# Substitutions in a nanobody designed against RanGAP

The target was the Ran GTPase-activating protein (RanGAP) of Fuerstiella marisgermanici, possibly a single domain of it.

Target sequence: MRWPWGEGGLNCVQAMPALEMLYLDNSQISDESFSEFAANCSSSNPKLSAVFLENCAITDASKAALLQLVQHPSMSKLRLTGTKISRAVFEELFAAAPELSFSYGIGGGAEE

Starting nanobody, numbered sequentially along the chain: QVKLQESGGGLVQPGGSLRLSCASSVPVYDIKSMGWYRQAPGKQRELVAGIDILGDTDYADSVKGRFTISRDDAKNTVFLQMNSLTTEDTAVYYCNAEYIENRRKYHYWGQGTQVTVSS

The two are predicted to dock like this:
Amino acid sequence: MRWPWGEGGLNCVQAMPALEMLYLDNSQISDESFSEFAANCSSSNPKLSAVFLENCAITDASKAALLQLVQHPSMSKLRLTGTKISRAVFEELFAAAPELSFSYGIGGGAEE
Amino acid sequence: QVKLQESGGGLVQPGGSLRLSCASSVPVYDIKSMGWYRQAPGKQRELVAGIDILGDTDYADSVKGRFTISRDDAKNTVFLQMNSLTTEDTAVYYCNAEYIENRRKYHYWGQGTQVTVSS
Repeated sequence: MRWPWGEGGLNCVQAMPALEMLYLDNSQISDESFSEFAANCSSSNPKLSAVFLENCAITDASKAALLQLVQHPSMSKLRLTGTKISRAVFEELFAAAPELSFSYGIGGGAEE
Repeated sequence: QVKLQESGGGLVQPGGSLRLSCASSVPVYDIKSMGWYRQAPGKQRELVAGIDILGDTDYADSVKGRFTISRDDAKNTVFLQMNSLTTEDTAVYYCNAEYIENRRKYHYWGQGTQVTVSS
């Protein structure tokens, strides 16, 4: 499911027990709204397997929420490219769940 | 399925430079690690350089200081800049990707590009 812009959108996710994929790309989700979602997703969204956060403005304040999310029993993919998550936090996520398919914008592109 | 296409190989004089490219059919920022291996005639394939999703690099001792691996997320491409080449660098160079899907690791290989260093 691709999610429209705005924080009010995440509250309705709790009513979607069949949700497998959550697309939050380019959304204005805050660290607070993301934390509320992550705290409830194992119970509200037991089939959730992929979360896409490309270009979201979440920061290291979401570390605890991200650690909850990667421990979700059905989780297999987490896209973090273009977020404000630091390398240090990403390293912790990667160490906690090395079997997940991550994306992470590390920067340092190569010359052509 | 991840498809890898190498390019940039060729014939070069000792002391010269080449830049290898490995284009990926999927975003490189979705790939756990990518790297370059080489195989000279009669030898086993060996790791040359690797770069992981964190951007951390690793090099064979024989190429440290001369070769640089890098990633360009916009082009879905990994590069190997090879400087100060010697005849001992002559080999077929292969791109490799370690990709995770459904909590399983998959390895994908390109078909290789020939690098020949000859005076």

Every structure and outcome here reflects a computer model's prediction of the interface, and none was measured in a laboratory.

1. The first candidate made the substitution D30T in the binder's CDR1, where Asp30 formed a salt bridge with the target's Arg79. The prediction for D30T was stronger binding than the starting design. Thr30 rested against Arg79 without pairing charges. An exposed salt bridge often earns little after both partners shed water, which may explain why a neutral residue served better. This candidate became the parent sequence, the best design so far and the basis for further substitutions.

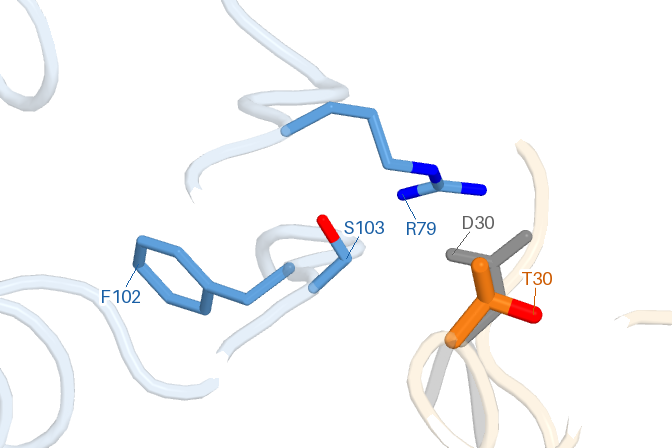
D30T beside the target's Arg79, Phe102 and Ser103, with the old side chain gray, the new one orange and target residues blue. Each close-up shows one of several predicted models, with close polar atoms joined by dashes; a bond that most other predictions lack is treated as absent in the text.

2. Y29F/L54D changed CDR1 and CDR2 together. Binder Tyr29 touched the target's Thr81 and Gly108 and shared a backbone hydrogen bond with its Tyr104, while Leu54 lay against the target's Arg87, Phe90 and Glu91. With these substitutions, binding was likely to be far poorer. No reliable complex emerged, and the parent sequence stayed. Placing a carboxylate beside Phe90 and Glu91 could have been costly, but so could removing the tyrosine hydroxyl.

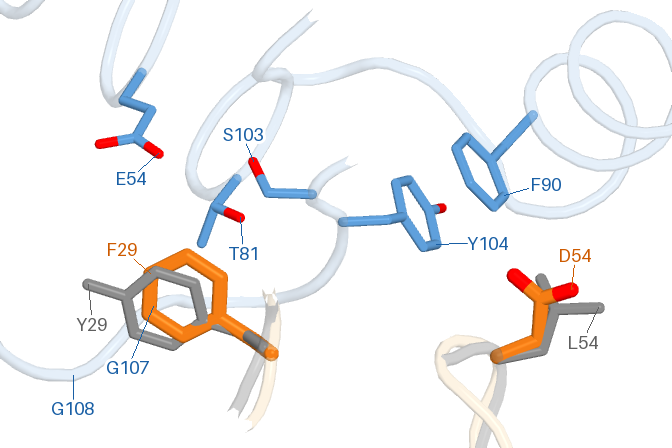
Y29F/L54D laid onto the parent's pose, near the target's Thr81, Phe90 and Tyr104.

3. L54P changed only binder Leu54, which sat on the target helix bearing Arg87, Phe90 and Glu91. The computed call was a large loss. The model could not place the candidate with confidence, and it was dropped. Proline restricts the backbone, and CDR2, with the neighbors it had in this parent sequence, may not have accommodated that restriction.

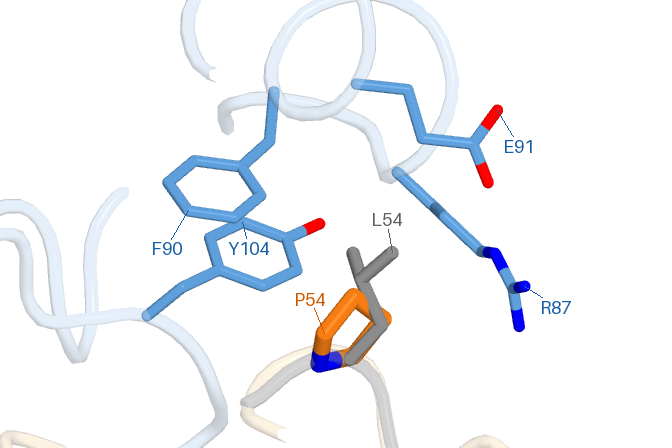
L54P laid onto the parent's pose, near the target's Arg87, Phe90 and Glu91.

4. K32R/Y99W altered binder Lys32 in CDR1, which leaned on the target's Phe94, and Tyr99 in CDR3, which only grazed the target's Arg79. Adding the pair was expected to make binding no different. Arg32 kept the Phe94 contact and hydrogen-bonded to the target backbone at Pro98 and Leu100. Trp99 found no lasting partner, and binder Tyr29 lost its backbone bond to Tyr104. Gains and losses may have canceled, and neither substitution was kept.

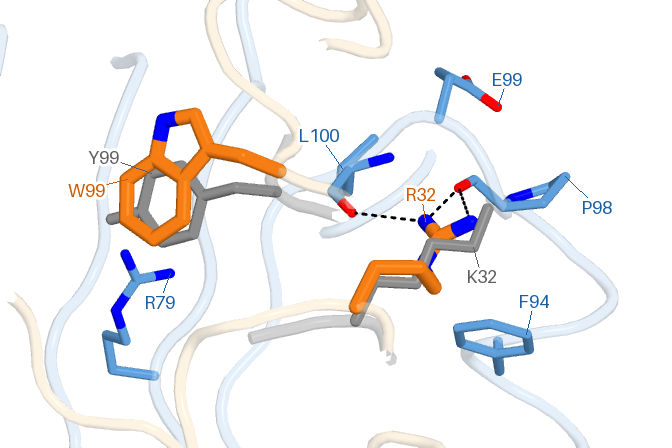
K32R/Y99W with the target's Arg79, Phe94, Pro98 and Leu100.

5. I53L/D56R lay within CDR2. Binder Ile53 packed against the target's Phe90, Phe94, Phe102 and Ser103, while Asp56 formed a salt bridge with the target's Arg87 but sat near its similarly charged Glu91. In the prediction, this candidate performed better than the parent sequence and replaced it. Leu53 additionally reached Tyr104, whereas Arg56 merely brushed Arg87 and Phe94. New hydrogen bonds joined binder Lys32 to the Pro98 backbone, framework Arg71 to the Tyr104 backbone, and the Leu54 backbone to Arg87, although Leu54 stopped packing on that arginine. Better hydrophobic fit, relief of charge repulsion, or both could have been responsible.

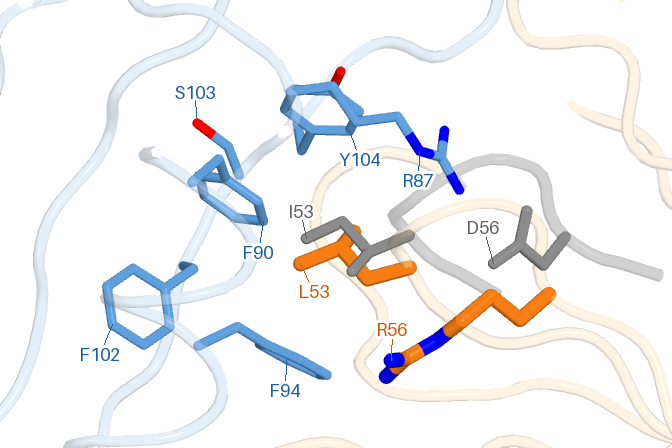
I53L/D56R among the target's Arg87, Phe90, Phe94, Phe102 and Tyr104.

6. I100W enlarged binder Ile100 in CDR3, which touched the target's Leu100 and Ser101 and hydrogen-bonded to Ser101 through its backbone. With tryptophan installed, the candidate was modelled as an equivalent binder and was not adopted. Trp100 retained both interactions with Ser101 and traded Leu100 for Glu99. The backbone bond, which needs no particular side chain, probably mattered more than bulk.

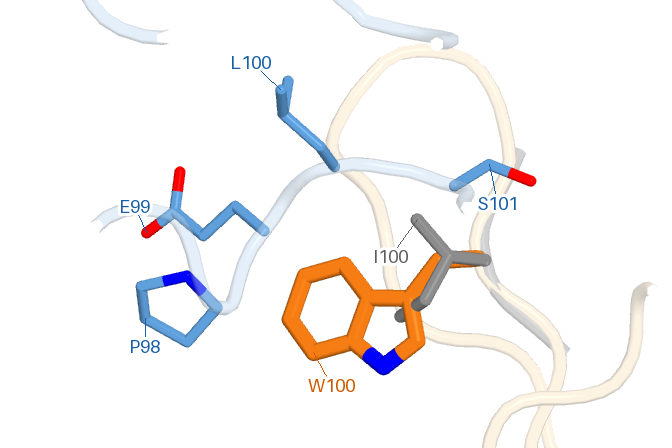
I100W beside the target's Glu99, Leu100 and Ser101.

7. D52Y/R103E changed binder Asp52 in CDR2, which scarcely reached the target's Phe94, and Arg103 in CDR3. That arginine hydrogen-bonded to the target's Met75 backbone, packed against Ser76 and Glu99, and formed a salt bridge with Glu99. The prediction was greatly weakened binding, with no dependable pose, so the pair was discarded. Glutamate could not donate the hydrogen bond and would likely repel Glu99, although crowding by Tyr52 might also have contributed.

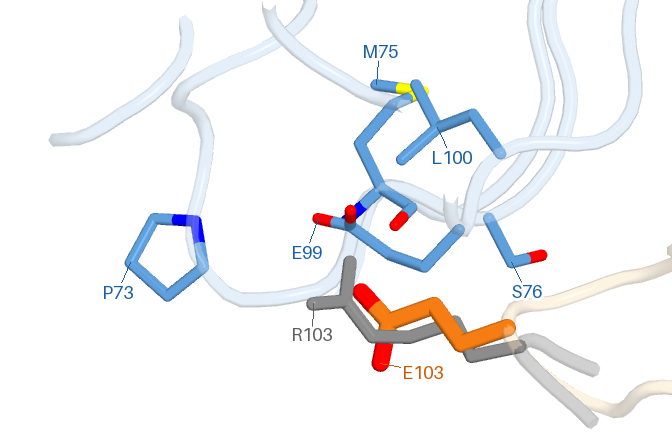
R103E laid onto the parent's pose, near the target's Met75, Ser76 and Glu99.

8. L53F put an aromatic ring at binder Leu53, which nestled among the target's Phe90, Phe94, Phe102, Ser103 and Tyr104. If this substitution was made, binding was likely to be much poorer. The model found no convincing arrangement, and leucine stayed. Aromatic surroundings can favor another ring, but this space was probably too tight for a larger, flatter side chain.

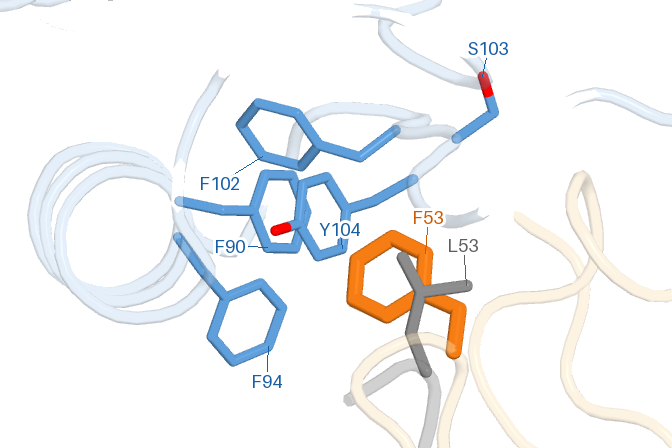
L53F among the target's Phe90, Phe94, Phe102 and Tyr104.

9. T30Q lengthened binder Thr30, which lay against the target's Arg79. The predicted call was no change, and threonine was retained. Gln30 also rested on Arg79. Elsewhere, binder Arg56 gained a salt bridge with the target's Glu91, while Leu53 slipped off Ser103 and Tyr104, and Leu54 off Tyr104. Either neutral polar residue seemed acceptable at position 30, with the CDR2 shifts perhaps offsetting each other.

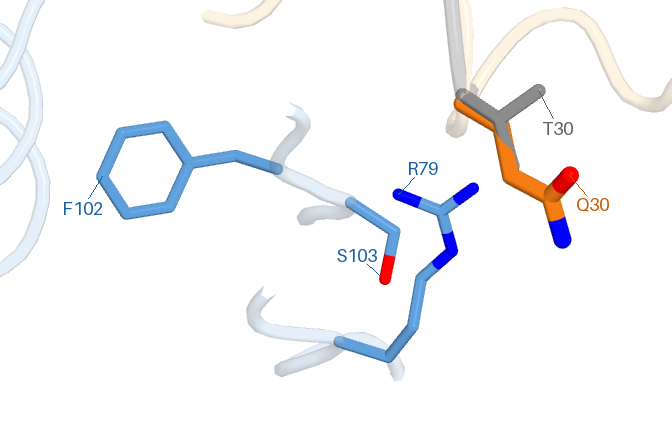
T30Q beside the target's Arg79, Phe102 and Ser103.

10. R103F replaced binder Arg103, the partner of the target's Met75 backbone, Ser76 and Glu99. Adding it was expected to make binding far weaker. No trustworthy complex was obtained, and the candidate was set aside. As a lone substitution, it showed that the prediction depended on this position. Phenylalanine offered bulk but neither positive charge nor a side-chain hydrogen-bond donor, which were probably what this polar site needed.

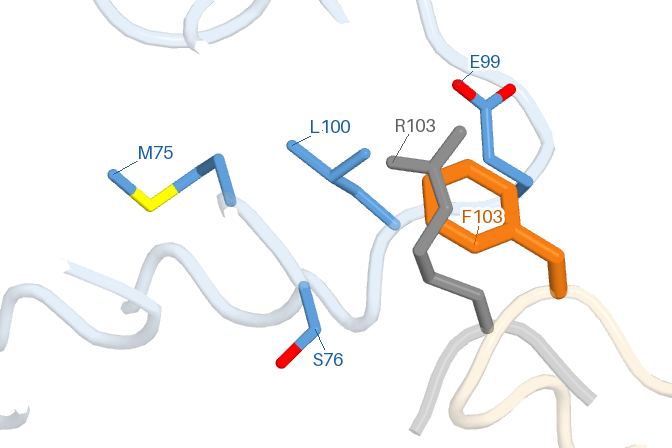
R103F laid onto the parent's pose, near the target's Met75, Ser76 and Glu99.

11. Y99P changed binder Tyr99 in CDR3, which had only a glancing contact with the target's Arg79. The candidate performed far worse than the parent sequence in the model, gave no settled pose and was dropped. Losing so slight a contact hardly explained this. More plausibly, proline distorted the loop that presented binder Ile100 and Arg103 to the target.

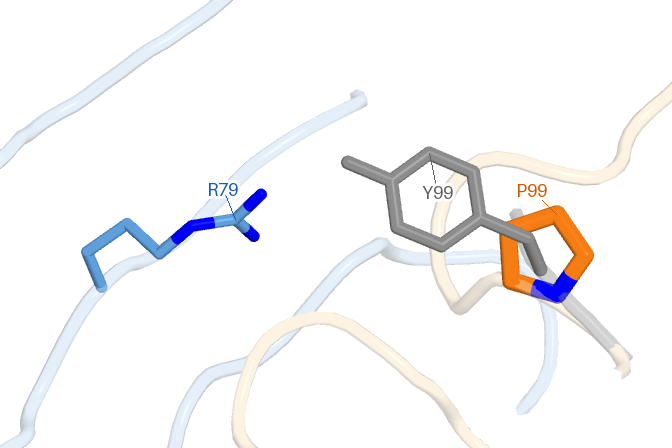
Y99P laid onto the parent's pose, near the target's Arg79.

12. T30D restored the original aspartate in place of binder Thr30, the neighbor of the target's Arg79. With it installed, the candidate was predicted to be an inferior binder, so threonine remained. Asp30 packed on Arg79 and recovered the salt bridge, but it also lay close to the target's Glu54. Repulsion from that acid may have outweighed the attraction, consistent with the first candidate.

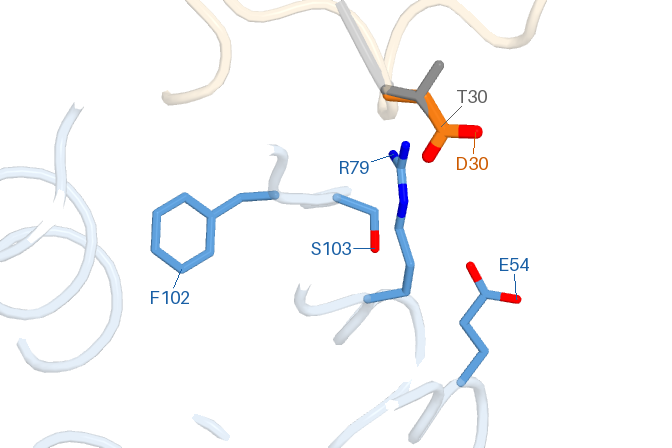
T30D near the target's Glu54 and Arg79.

13. L53T placed a smaller, more polar residue at binder Leu53, which contacted the target's Phe90, Phe94 and the stretch from Phe102 to Tyr104. The forecast was sharply weakened binding, without a credible pose, and the parent sequence stood. Threonine probably left the hydrophobic patch underfilled while burying a hydroxyl. Together with L53F, this suggested a narrow preference for a medium-sized aliphatic side chain.

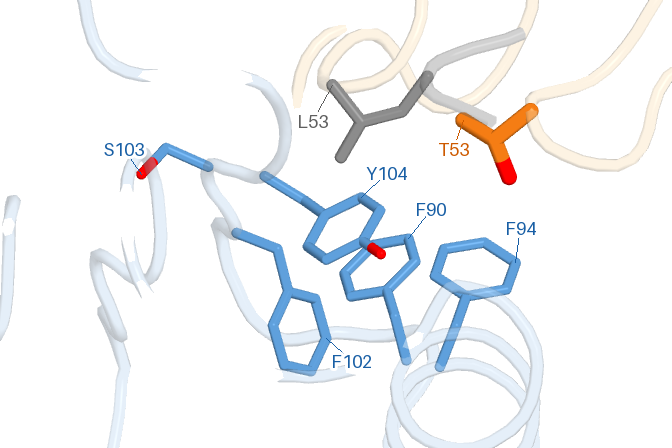
L53T among the target's Phe90, Phe94, Phe102 and Tyr104.

14. L53K/L54H replaced both adjacent CDR2 leucines. Binder Leu53 occupied the target's aromatic patch, while Leu54 touched the target's Phe90, Glu91, Phe94 and Tyr104 and hydrogen-bonded to Arg87 through its backbone. If both substitutions were made, binding was likely to be far poorer. The model gave no reliable placement, and both were rejected. Burying a charged lysine among phenylalanines was a plausible cause, but the histidine's share could not be separated.

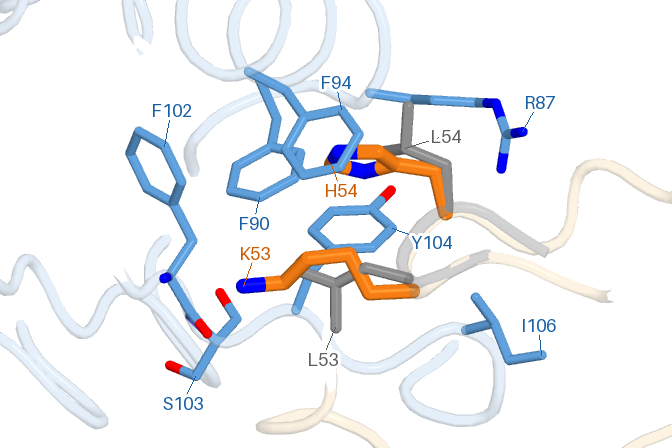
L53K/L54H laid onto the parent's pose, near the target's Arg87, Phe90, Phe94 and Tyr104.

15. I100L moved the side-chain branch of binder Ile100, which lay against the target's Leu100 and Ser101 and made a backbone hydrogen bond to the latter. The computed call was no change, so isoleucine stayed. Like tryptophan before it, leucine touched the target's Glu99 and Ser101 and preserved the bond. This supported the idea that the position tolerated hydrophobic side chains of different shapes.

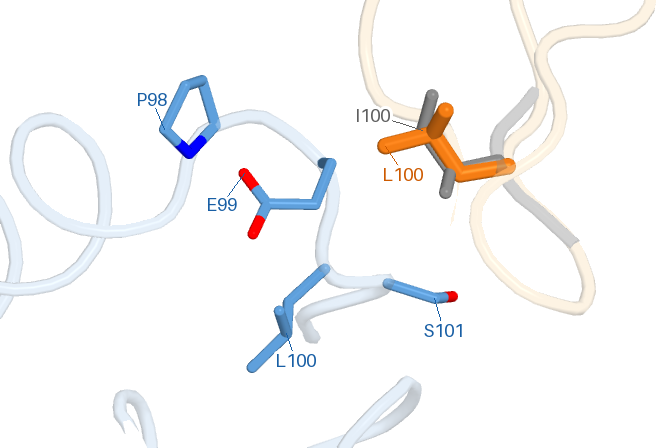
I100L beside the target's Glu99, Leu100 and Ser101.

16. L54P was tried again, now in a parent sequence carrying I53L/D56R. Binder Leu54 packed against the target's Phe90, Glu91, Phe94 and Tyr104, with its backbone bonded to Arg87. Adding proline was expected to make binding much tighter, and this candidate became the parent sequence. Pro54 kept all those interactions except the one with Tyr104. Binder Asp52 settled onto Phe94 and Arg56 onto Glu91, while Arg71 stopped touching the target's Ile106. Proline may have stiffened a loop shape that I53L/D56R had already made favorable. The contrast with candidate 3 showed how strongly a substitution's predicted effect could depend on its neighbors.

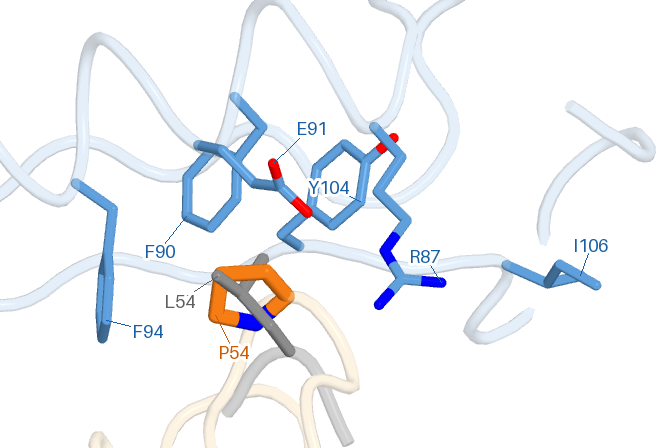
L54P against the target's Arg87, Phe90, Glu91 and Phe94.

17. E101F/R103Y introduced aromatic residues into CDR3. Binder Glu101 had no persistent target partner, whereas Arg103 still engaged the target's Met75 backbone, Ser76 and Glu99. This candidate was predicted to perform far worse than the parent sequence, yielded no confident complex and was not kept. Losing the arginine was the likelier cause, given R103F, though Phe101 was never tested alone.

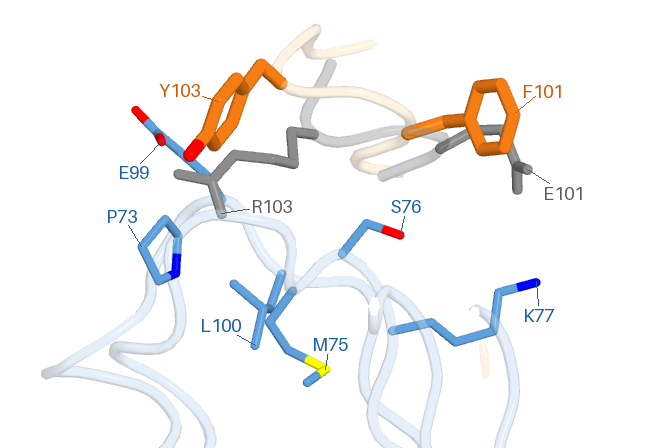
E101F/R103Y laid onto the parent's pose, near the target's Met75, Ser76, Lys77 and Glu99.

18. Y29G removed the side chain of binder Tyr29, which packed on the target's Thr81 while its backbone paired with that of Tyr104. With glycine installed, the candidate was modelled as a markedly inferior binder and was discarded. The backbone bond survived, but the Thr81 contact vanished. Binder Thr30 gained a contact with the target's Ser103, while Asp52 left Phe94 and Leu53 left Ser103 and Tyr104. Lost ring packing and a more flexible CDR1 may have unsettled CDR2 as well.

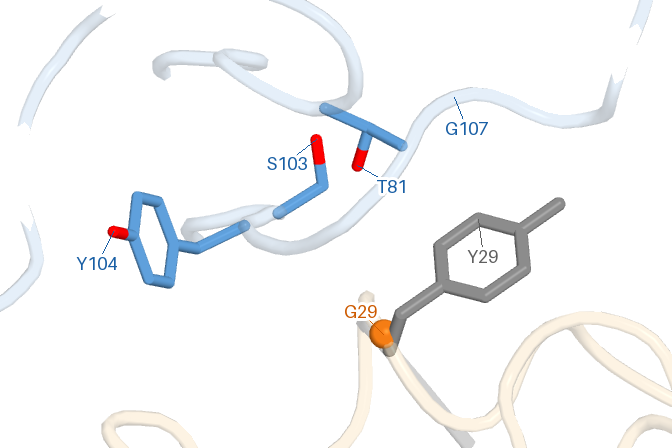
Y29G near the target's Thr81, Ser103 and Tyr104.

The best design overall was candidate 16, carrying D30T/I53L/L54P/D56R. It had a confidently modelled interface and was predicted to bind far better than the starting nanobody.

Final sequence: QVKLQESGGGLVQPGGSLRLSCASSVPVYTIKSMGWYRQAPGKQRELVAGIDLPGRTDYADSVKGRFTISRDDAKNTVFLQMNSLTTEDTAVYYCNAEYIENRRKYHYWGQGTQVTVSS

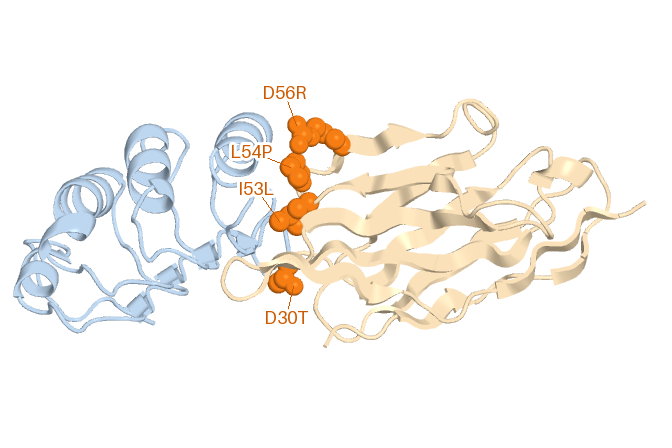
The whole final complex, with the target pale blue, the binder pale orange and side chains that differ from the start as orange spheres.

The predictions favored a closely fitted CDR2 on the target's aromatic patch of Phe90, Phe94, Phe102 and Tyr104. Binder position 53 was best served by a medium-sized aliphatic residue, leucine in the final design. Proline at 54 suited the target helix, but only once Leu53 and Arg56 were present.

Around that core, the predictions favored binder Arg103 for the target's Glu99 and Met75 backbone, Tyr29 against Thr81, and a neutral polar residue at 30 beside Arg79. Binder Lys32 and Arg71 added hydrogen bonds to the target backbone. Position 100 accepted isoleucine, leucine or tryptophan, each keeping its backbone bond to the target's Ser101.

The predictions argued against phenylalanine or threonine at binder position 53, and probably a charge there too. They also disfavored aspartate at 30, glycine at 29, proline at 99 and every tested candidate that gave up Arg103.